# A helical minibinder against a bacterial ferritin-like protein

The starting design was a 63-residue minibinder that laid two helices against its target, a bacterial ferritin-like domain-containing protein. Every structure and outcome described here was computed rather than measured.

Target sequence: MTNVQLNENELWLLSFYRHSEIQGALFFGKVAQTIPDGEIQCDITRHFADESQHARYWTNCITQLGYMPLKLNNGYQDKYFKAAGVPHSLMEVLAITQVFEVRAIRQYGLHLQATNIHPVIEETLKKIMEDEKWHLSWVDQALKEMESQYGQEKIATTIKKYRHADQIVFEETMREHEDRIQAIISSVN

Starting binder sequence: SDIYEGLTEDQAELLKEAIEEYEEYKESGEGPEEAEQQFTFAVRFILADLPDKAEEVIREVLR

Here is the predicted structure of the unmutated complex.
């Protein structure tokens, strides 16, 4: 007996991952058009390409399992910016990015701990997690270099502000879909 | 001109918030140039897909 069939909650979760990666790519696309020329432009463009590819990886994962991605309208990024404000500087862009990358690593890491995870899903998570290490590394280095301009305290306070807003929006989003998340955890044993 | 014309509902809401933040920062008296720079960045981010509109909004609000 194979466990290749997705239940409704699993399909929703994979579709949510795909949607989140699309929103991340749109964020970096906006940033790339907004920031001044320089070395950070190259890193932002590279990061943008990775987020777009991750959305493609999730799409391929879903279709390889015999499904089509669900269309989601959760508005996570808009809720986040209403709670925390849009970025007002490159330092704030990097702070937002640091928060999102840490959360993505945690979310995908928890999913990798699921018992009986489908091998296609596991492989997809592992490929994406490799890129997330580089994403967090370059962002942390760029923030470190900005300490001479802003000071450690202001950067730490800024990250804390965005982390708090992200946690509120993330918990609200997960509460709205809690039954689906719990059903997935239970069914995969 | 109507600075909100042509914006999505979400863009308009974010722009209203950015204007409020700018006015609050300006009222604080703590760096009028910084207030303008932060507002300018935020508007260009919100309206990244409408760059001519972004510059129009910036000029209108900061004049």
């Amino acid at each position: 007996m194979t466990n290749v069939q997705l239940n409704e909650n699993e399909l929703w979760l994979l579709s949510f991952y795909r949607h989140s990666e699309i929103q991340g790519a749109l964020f970096f696309g906006k940033v790339a058009q907004t920031i001044p020329d320089g070395e950070i432009q190259c890193d932002i463009t590279r990061h943008f390409a990775d987020e777009s590819q991750h959305a493609r990886y999730w799409t391929n994962c879903i279709t390889q399992l015999g499904y089509m991605p669900l269309k989601l309208n959760n508005g996570y990024q808009d809720k986040y910016f209403k709670a925390a404000g849009v970025p007002h500087s490159l330092m704030e862009v990097l702070a937002i990015t640091q928060v999102f990358e840490v959360r993505a690593i945690r979310q995908y890491g928890l999913h990798l701990q699921a018992t009986n995870i489908h091998p296609v899903i596991e492989e997809t998570l592992k490929k994406i997690m490799e890129d997330e290490k580089w994403h967090l590394s370059w962002v942390d280095q760029a923030l470190k270099e900005m300490e001479s301009q802003y000071g450690q305290e202001k950067i730490a306070t800024t990250i804390k502000k965005y982390r708090h807003a992200d946690q509120i929006v993330f918990e609200e989003t997960m509460r709205e879909h809690e039954d689906r998340i719990q059903a997935i955890i239970s069914s995969v044993n | 001109s109507d600075i909100y014309e042509g914006l999505t509902e979400d863009q308009a809401e974010l722009l209203k918030e950015a204007i409020e933040e700018y006015e609050e920062y300006k009222e604080s008296g703590e760096g009028p140039e910084e207030a303008e720079q932060q507002f300018t960045f935020a508007v260009r981010f919100i309206l990244a897909d409408l760059p001519d509109k972004a510059e129009e909004v910036i000029r209108e609000v900061l004049r």

On the binder's helix 2, F41 nestled among target residues T34, I35, P87, H88, S89, L90 and V93, while F45 lay against target F27, K30, V31, F81, V86 and P87. Around them, binder Q38 met target H88, I46 met target V86, and A48, in the following loop, rested on target K30.

From helix 1, L14 touched target F81 and V86, E13 formed a salt bridge with target K82, and E21 hydrogen-bonded to target H88. Binder D10 sat near the like charge of target D78.

## The phenylalanines of helix 2 and the loop beyond

The first mutant, L14->M + F41->Q, gave a large predicted loss against the starting design. It could not be placed reliably on the target, so there were no new contacts to read. Glutamine put a polar amide where a ring had met target I35, P87, L90 and V93, which was a plausible cause, although this mutant could not separate the two mutations.

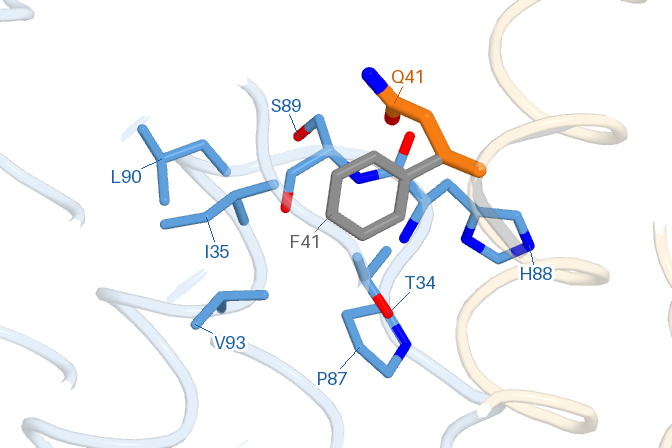
F41->Q laid onto the earlier design's pose, with the old side chain in gray, the new one in orange, and target residues including I35, P87, L90 and V93 in blue. Here and below, any dashes link polar atoms that lie close in one sampled model; a bond that most other predictions lack is treated as absent in the text.

F45->V, on its own, was predicted to be strongly deleterious. The phenylalanine had spanned from F27, K30 and V31 on a target helix to V86 and P87 on a target loop, and with valine no dependable binding mode emerged. Valine is hydrophobic too, but short and branched near the backbone, so it probably could not bridge that gap.

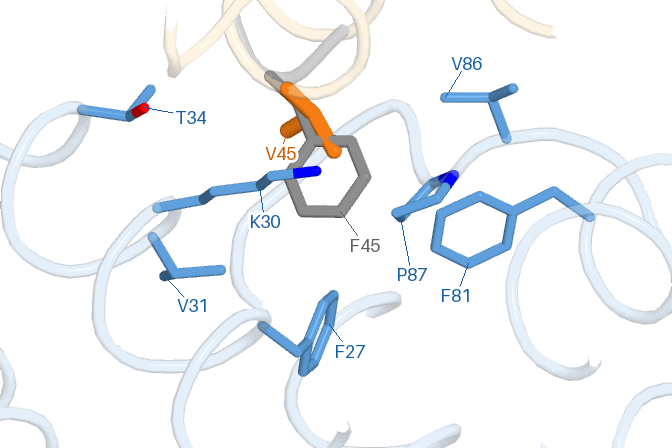
F45->V beside target F27, K30, V31, F81, V86 and P87.

With A48->Q, predicted affinity was lower than for the starting design. Glutamine leaned on target K30 just as alanine had, and elsewhere binder D10 gained a salt bridge with target K82. These contacts did not explain the loss, though a longer, flexible side chain may have cost more to hold in place.

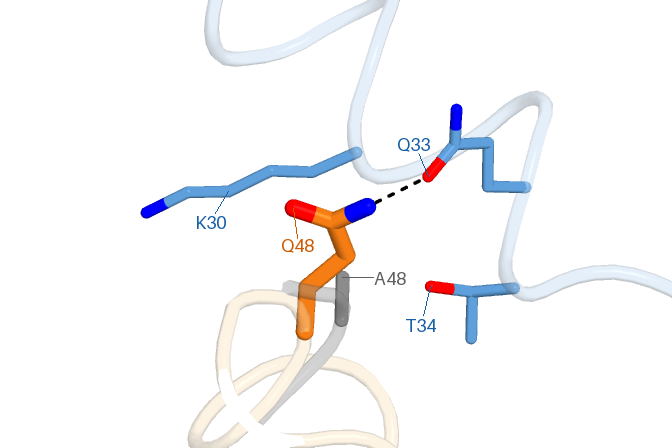
A48->Q near target K30, Q33 and T34.

The single mutant F41->D underperformed the starting design by a wide margin in silico, and its position on the target was uncertain. Aspartate removed the ring and offered a negative charge to the largely nonpolar patch around target I35, L90 and V93. Stripping water from a carboxylate is costly, which likely compounded the loss of packing.

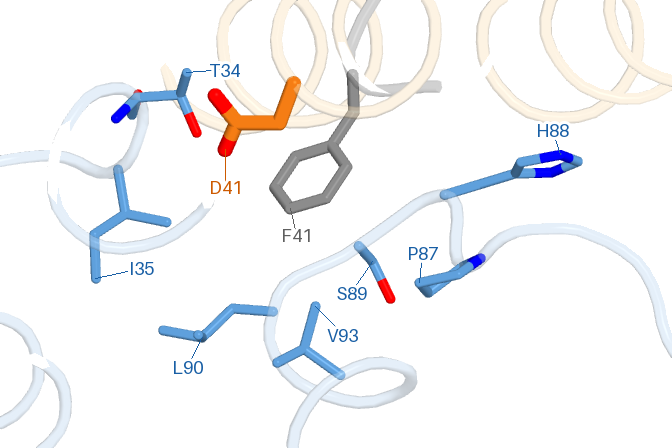
F41->D among target T34, I35, P87, H88, L90 and V93.

Predicted affinity was also far lower for F41->N + R44->N, which yielded no trustworthy complex. Binder R44 had only grazed target T34, whereas F41 had been extensively engaged. Loss of the ring was therefore the likelier cause, even with an uncharged replacement, but two asparagines could also have weakened helix 2.

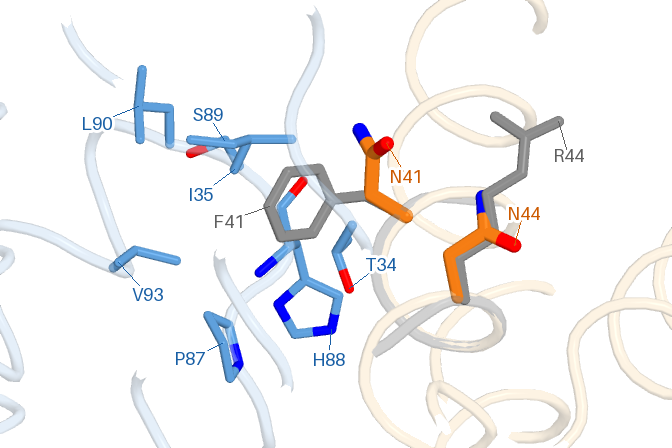
F41->N + R44->N laid onto the earlier design's pose, by target T34, I35, P87, L90 and V93.

A48->S outperformed the starting design in silico. Serine kept alanine's contact with target K30 and added a hydrogen bond to it. Binder F45 also gained a backbone hydrogen bond with that lysine, while losing touch with target V31. A small hydroxyl seemed able to engage K30 at close range, where the longer glutamine had made no such bond. This became the best design so far, and S48 was carried forward.

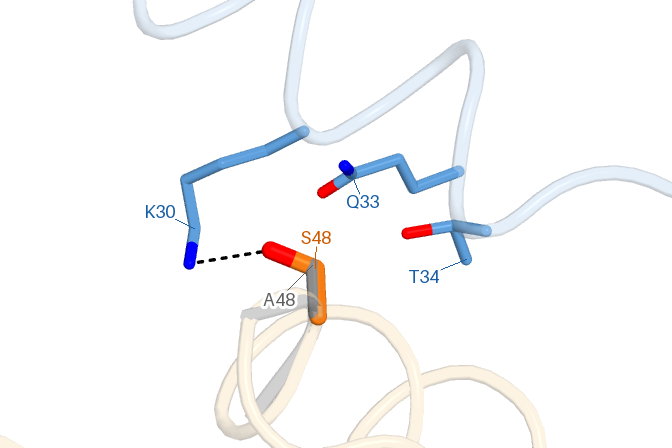
A48->S next to target K30, Q33 and T34.

On that background, F41->Y + F45->V brought a large predicted loss. Both rings that had flanked target P87 were altered, and the model found no convincing arrangement. Since valine at 45 had already been very damaging alone, this mutant said little about whether the site around target L90 and V93 could accept a tyrosine hydroxyl.

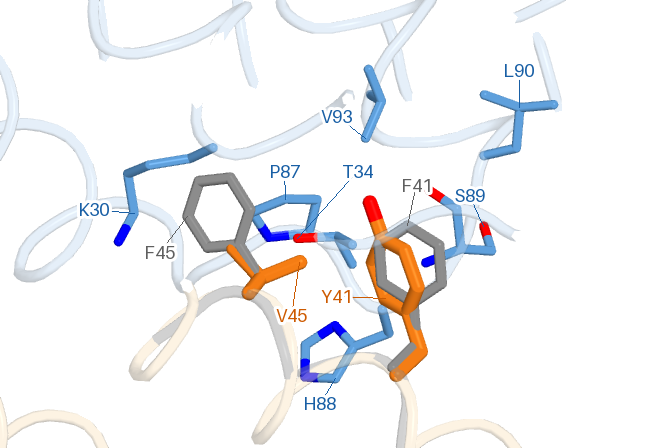
F41->Y + F45->V laid onto the earlier design's pose, with target K30, T34, P87, H88 and L90.

R44->F + I46->V fell far below the best design so far in predicted affinity and left no reliable interface to inspect. Binder R44 had been marginal against target T34, but I46 had touched target V86 and made a backbone hydrogen bond with target K30. Trimming the isoleucine might have loosened that packing, or the new ring might have disturbed a polar edge. Neither mutation was tested alone.

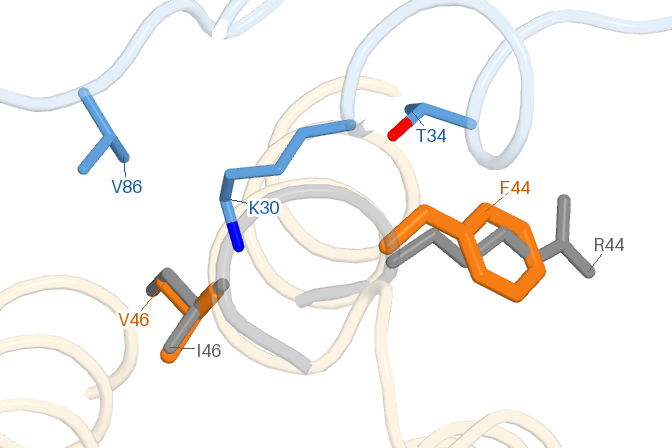
R44->F + I46->V laid onto the earlier design's pose, near target K30, T34 and V86.

## Helix 1 and the surface from target F81 to K30

The pair L14->W + F41->G was predicted to be severely deleterious, with no well-defined docking. Glycine left nothing to fill the site by target L90 and V93, and it tends to destabilize helices. Tryptophan may also have crowded target F81 and V86, where leucine had sat, but the result matched those of the other mutants lacking F41.

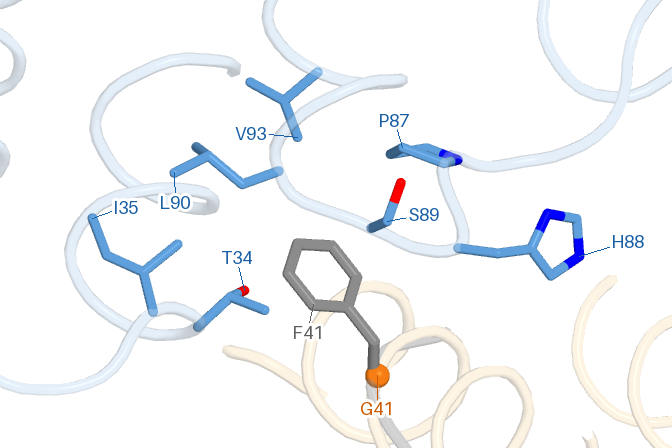
F41->G laid onto the earlier design's pose, amid target T34, I35, P87, L90 and V93.

L14->M by itself was predicted to be neutral and was not kept. Methionine stayed against target V86 but gave up target F81, and the salt bridge from binder E13 to target K82 disappeared. Those helix 1 contacts thus appeared to matter little. The result also pointed to F41->Q as the main problem in the first mutant.

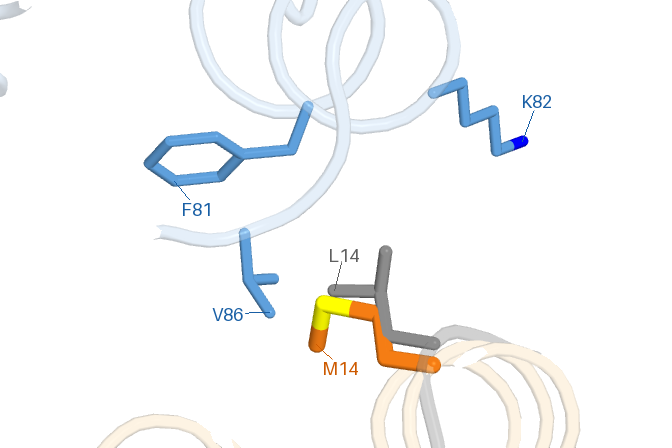
L14->M beside target F81, K82 and V86.

F45->Y + S48->E underperformed the best design so far in silico. Tyrosine retained most of the phenylalanine's contacts, including the backbone hydrogen bond with target K30, but no longer reached target F81. Glutamate still lay against K30, yet it lost serine's hydrogen bond and formed no salt bridge despite its complementary charge. Either mutation could have been responsible, although glutamine had likewise suggested that a long side chain suited position 48 poorly.

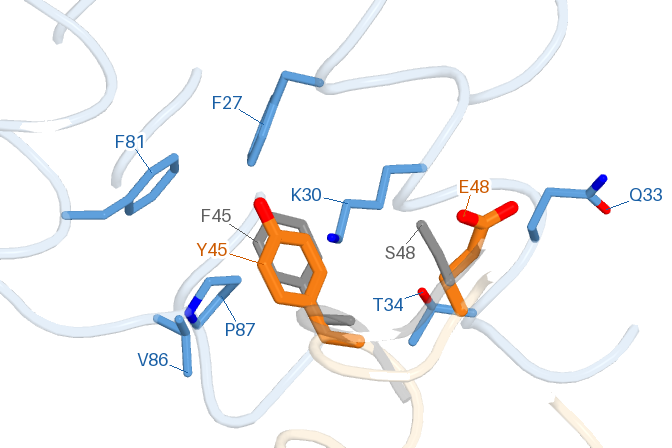
F45->Y + S48->E with target F27, K30, F81, V86 and P87.

## Facing the target loop at V86 and H88

A42->Y lowered predicted affinity sharply. The alanine, on helix 2, had only brushed target V86, P87 and H88, and with tyrosine the binder no longer settled into a credible position. The space against this loop was probably too tight for a bulky, rigid ring.

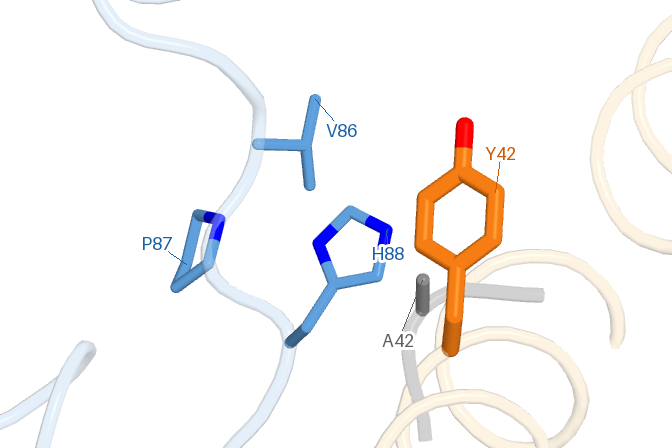
A42->Y facing target V86, P87 and H88.

A35->I + A42->Q produced a predicted gain. Glutamine at 42 fitted against target V86 and H88, hydrogen-bonding both to the V86 backbone and to H88. Binder E21 also came to rest against that histidine, while F41 lost contact with target I35. Unlike tyrosine, a slender, flexible glutamine could presumably bend into the gap and satisfy the loop's polar groups.

Position 35 made no persistent contact with the target as either alanine or isoleucine. That made Q42 the more plausible source of the gain, though its effect was not isolated. Both mutations were carried forward.

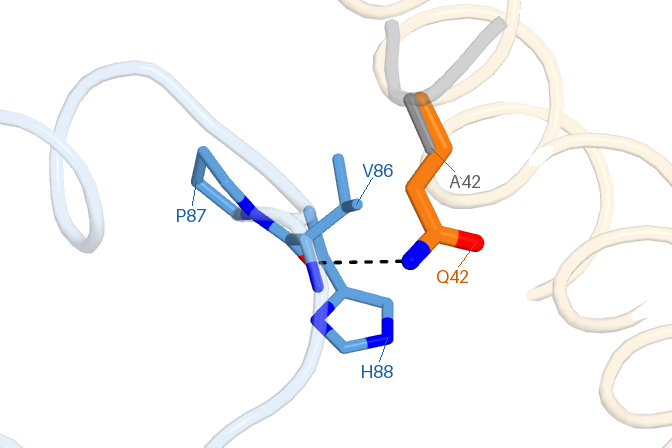
A42->Q alongside target V86, P87 and H88.

Adding L14->Q + Y25->K raised predicted affinity further, and this mutant became the best design so far. By then binder L14 touched only target V86, and glutamine preserved that contact. Also on helix 1, Y25 had had no consistent partner on the target, while lysine just reached target H88. Such small differences did not account for the gain or show which mutation supplied it.

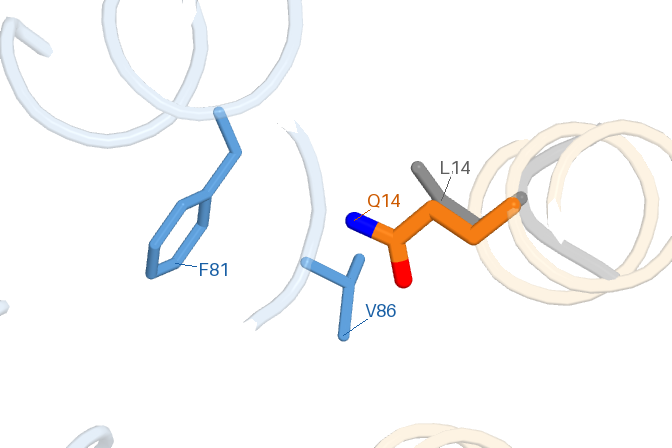
L14->Q by target F81 and V86.

## The rim near target Q33

E34->D + D49->F was predicted to be deleterious relative to that design and was not kept. Binder position 34, on helix 2, had no lasting contact with the target before or after. In the binder's loop, D49 had skimmed target Q33, and phenylalanine made fuller contact with it. The contacts alone gave no reason for the loss. A ring beside a polar glutamine may have gained little, and aspartate generally supports a helix less well than glutamate.

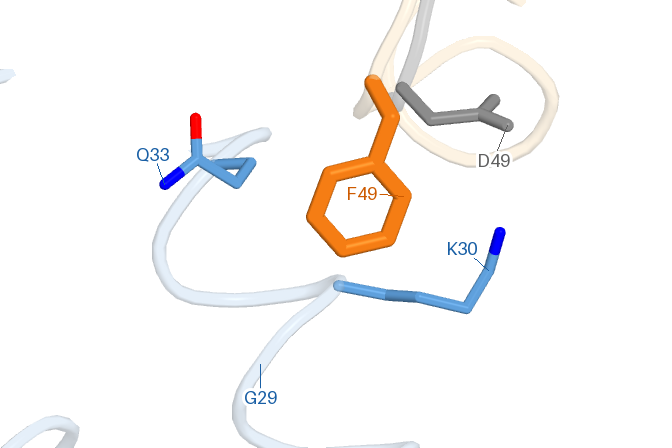
D49->F near target G29, K30 and Q33.

## The interface as a whole

The best design overall carried L14->Q + Y25->K + A35->I + A42->Q + A48->S. It far outperformed the starting design in silico, and its interface was modelled with confidence. In that model, binder F41 again touched target I35, and F45 again touched target V31.

Final binder sequence: SDIYEGLTEDQAEQLKEAIEEYEEKKESGEGPEEIEQQFTFQVRFILSDLPDKAEEVIREVLR

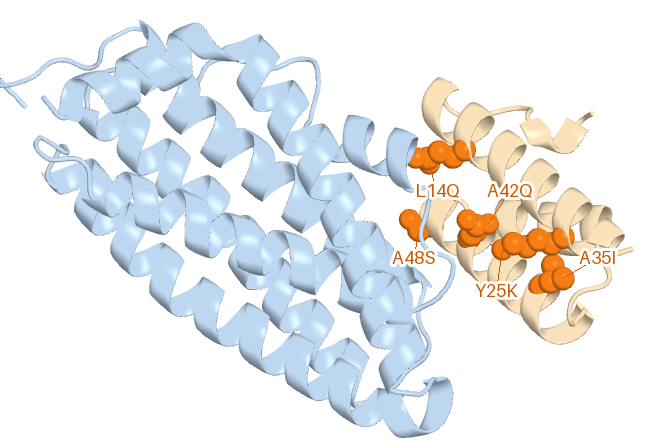
The final complex, with the target in pale blue, the binder in pale orange, and side chains that differ from the start as orange spheres.

The predictions favored a binder anchored by two phenylalanines one helical turn apart, F41 in the patch around target I35, P87, L90 and V93, and F45 bridging from target F27 and K30 to V86 and P87. Beside these anchors they favored hydrogen-bonding side chains sized to the space: a small serine at 48 for target K30 and, probably, a flexible glutamine at 42 for target H88 and the V86 backbone. Position 14 was more forgiving, with leucine, methionine and glutamine all able to meet target V86.

They disfavored polar, charged or tiny replacements for F41, valine at 45, a bulky ring at 42 and long polar side chains at 48. On the weaker evidence of paired mutations, they also favored keeping I46 against target V86 and avoiding phenylalanine at rim positions 44 and 49.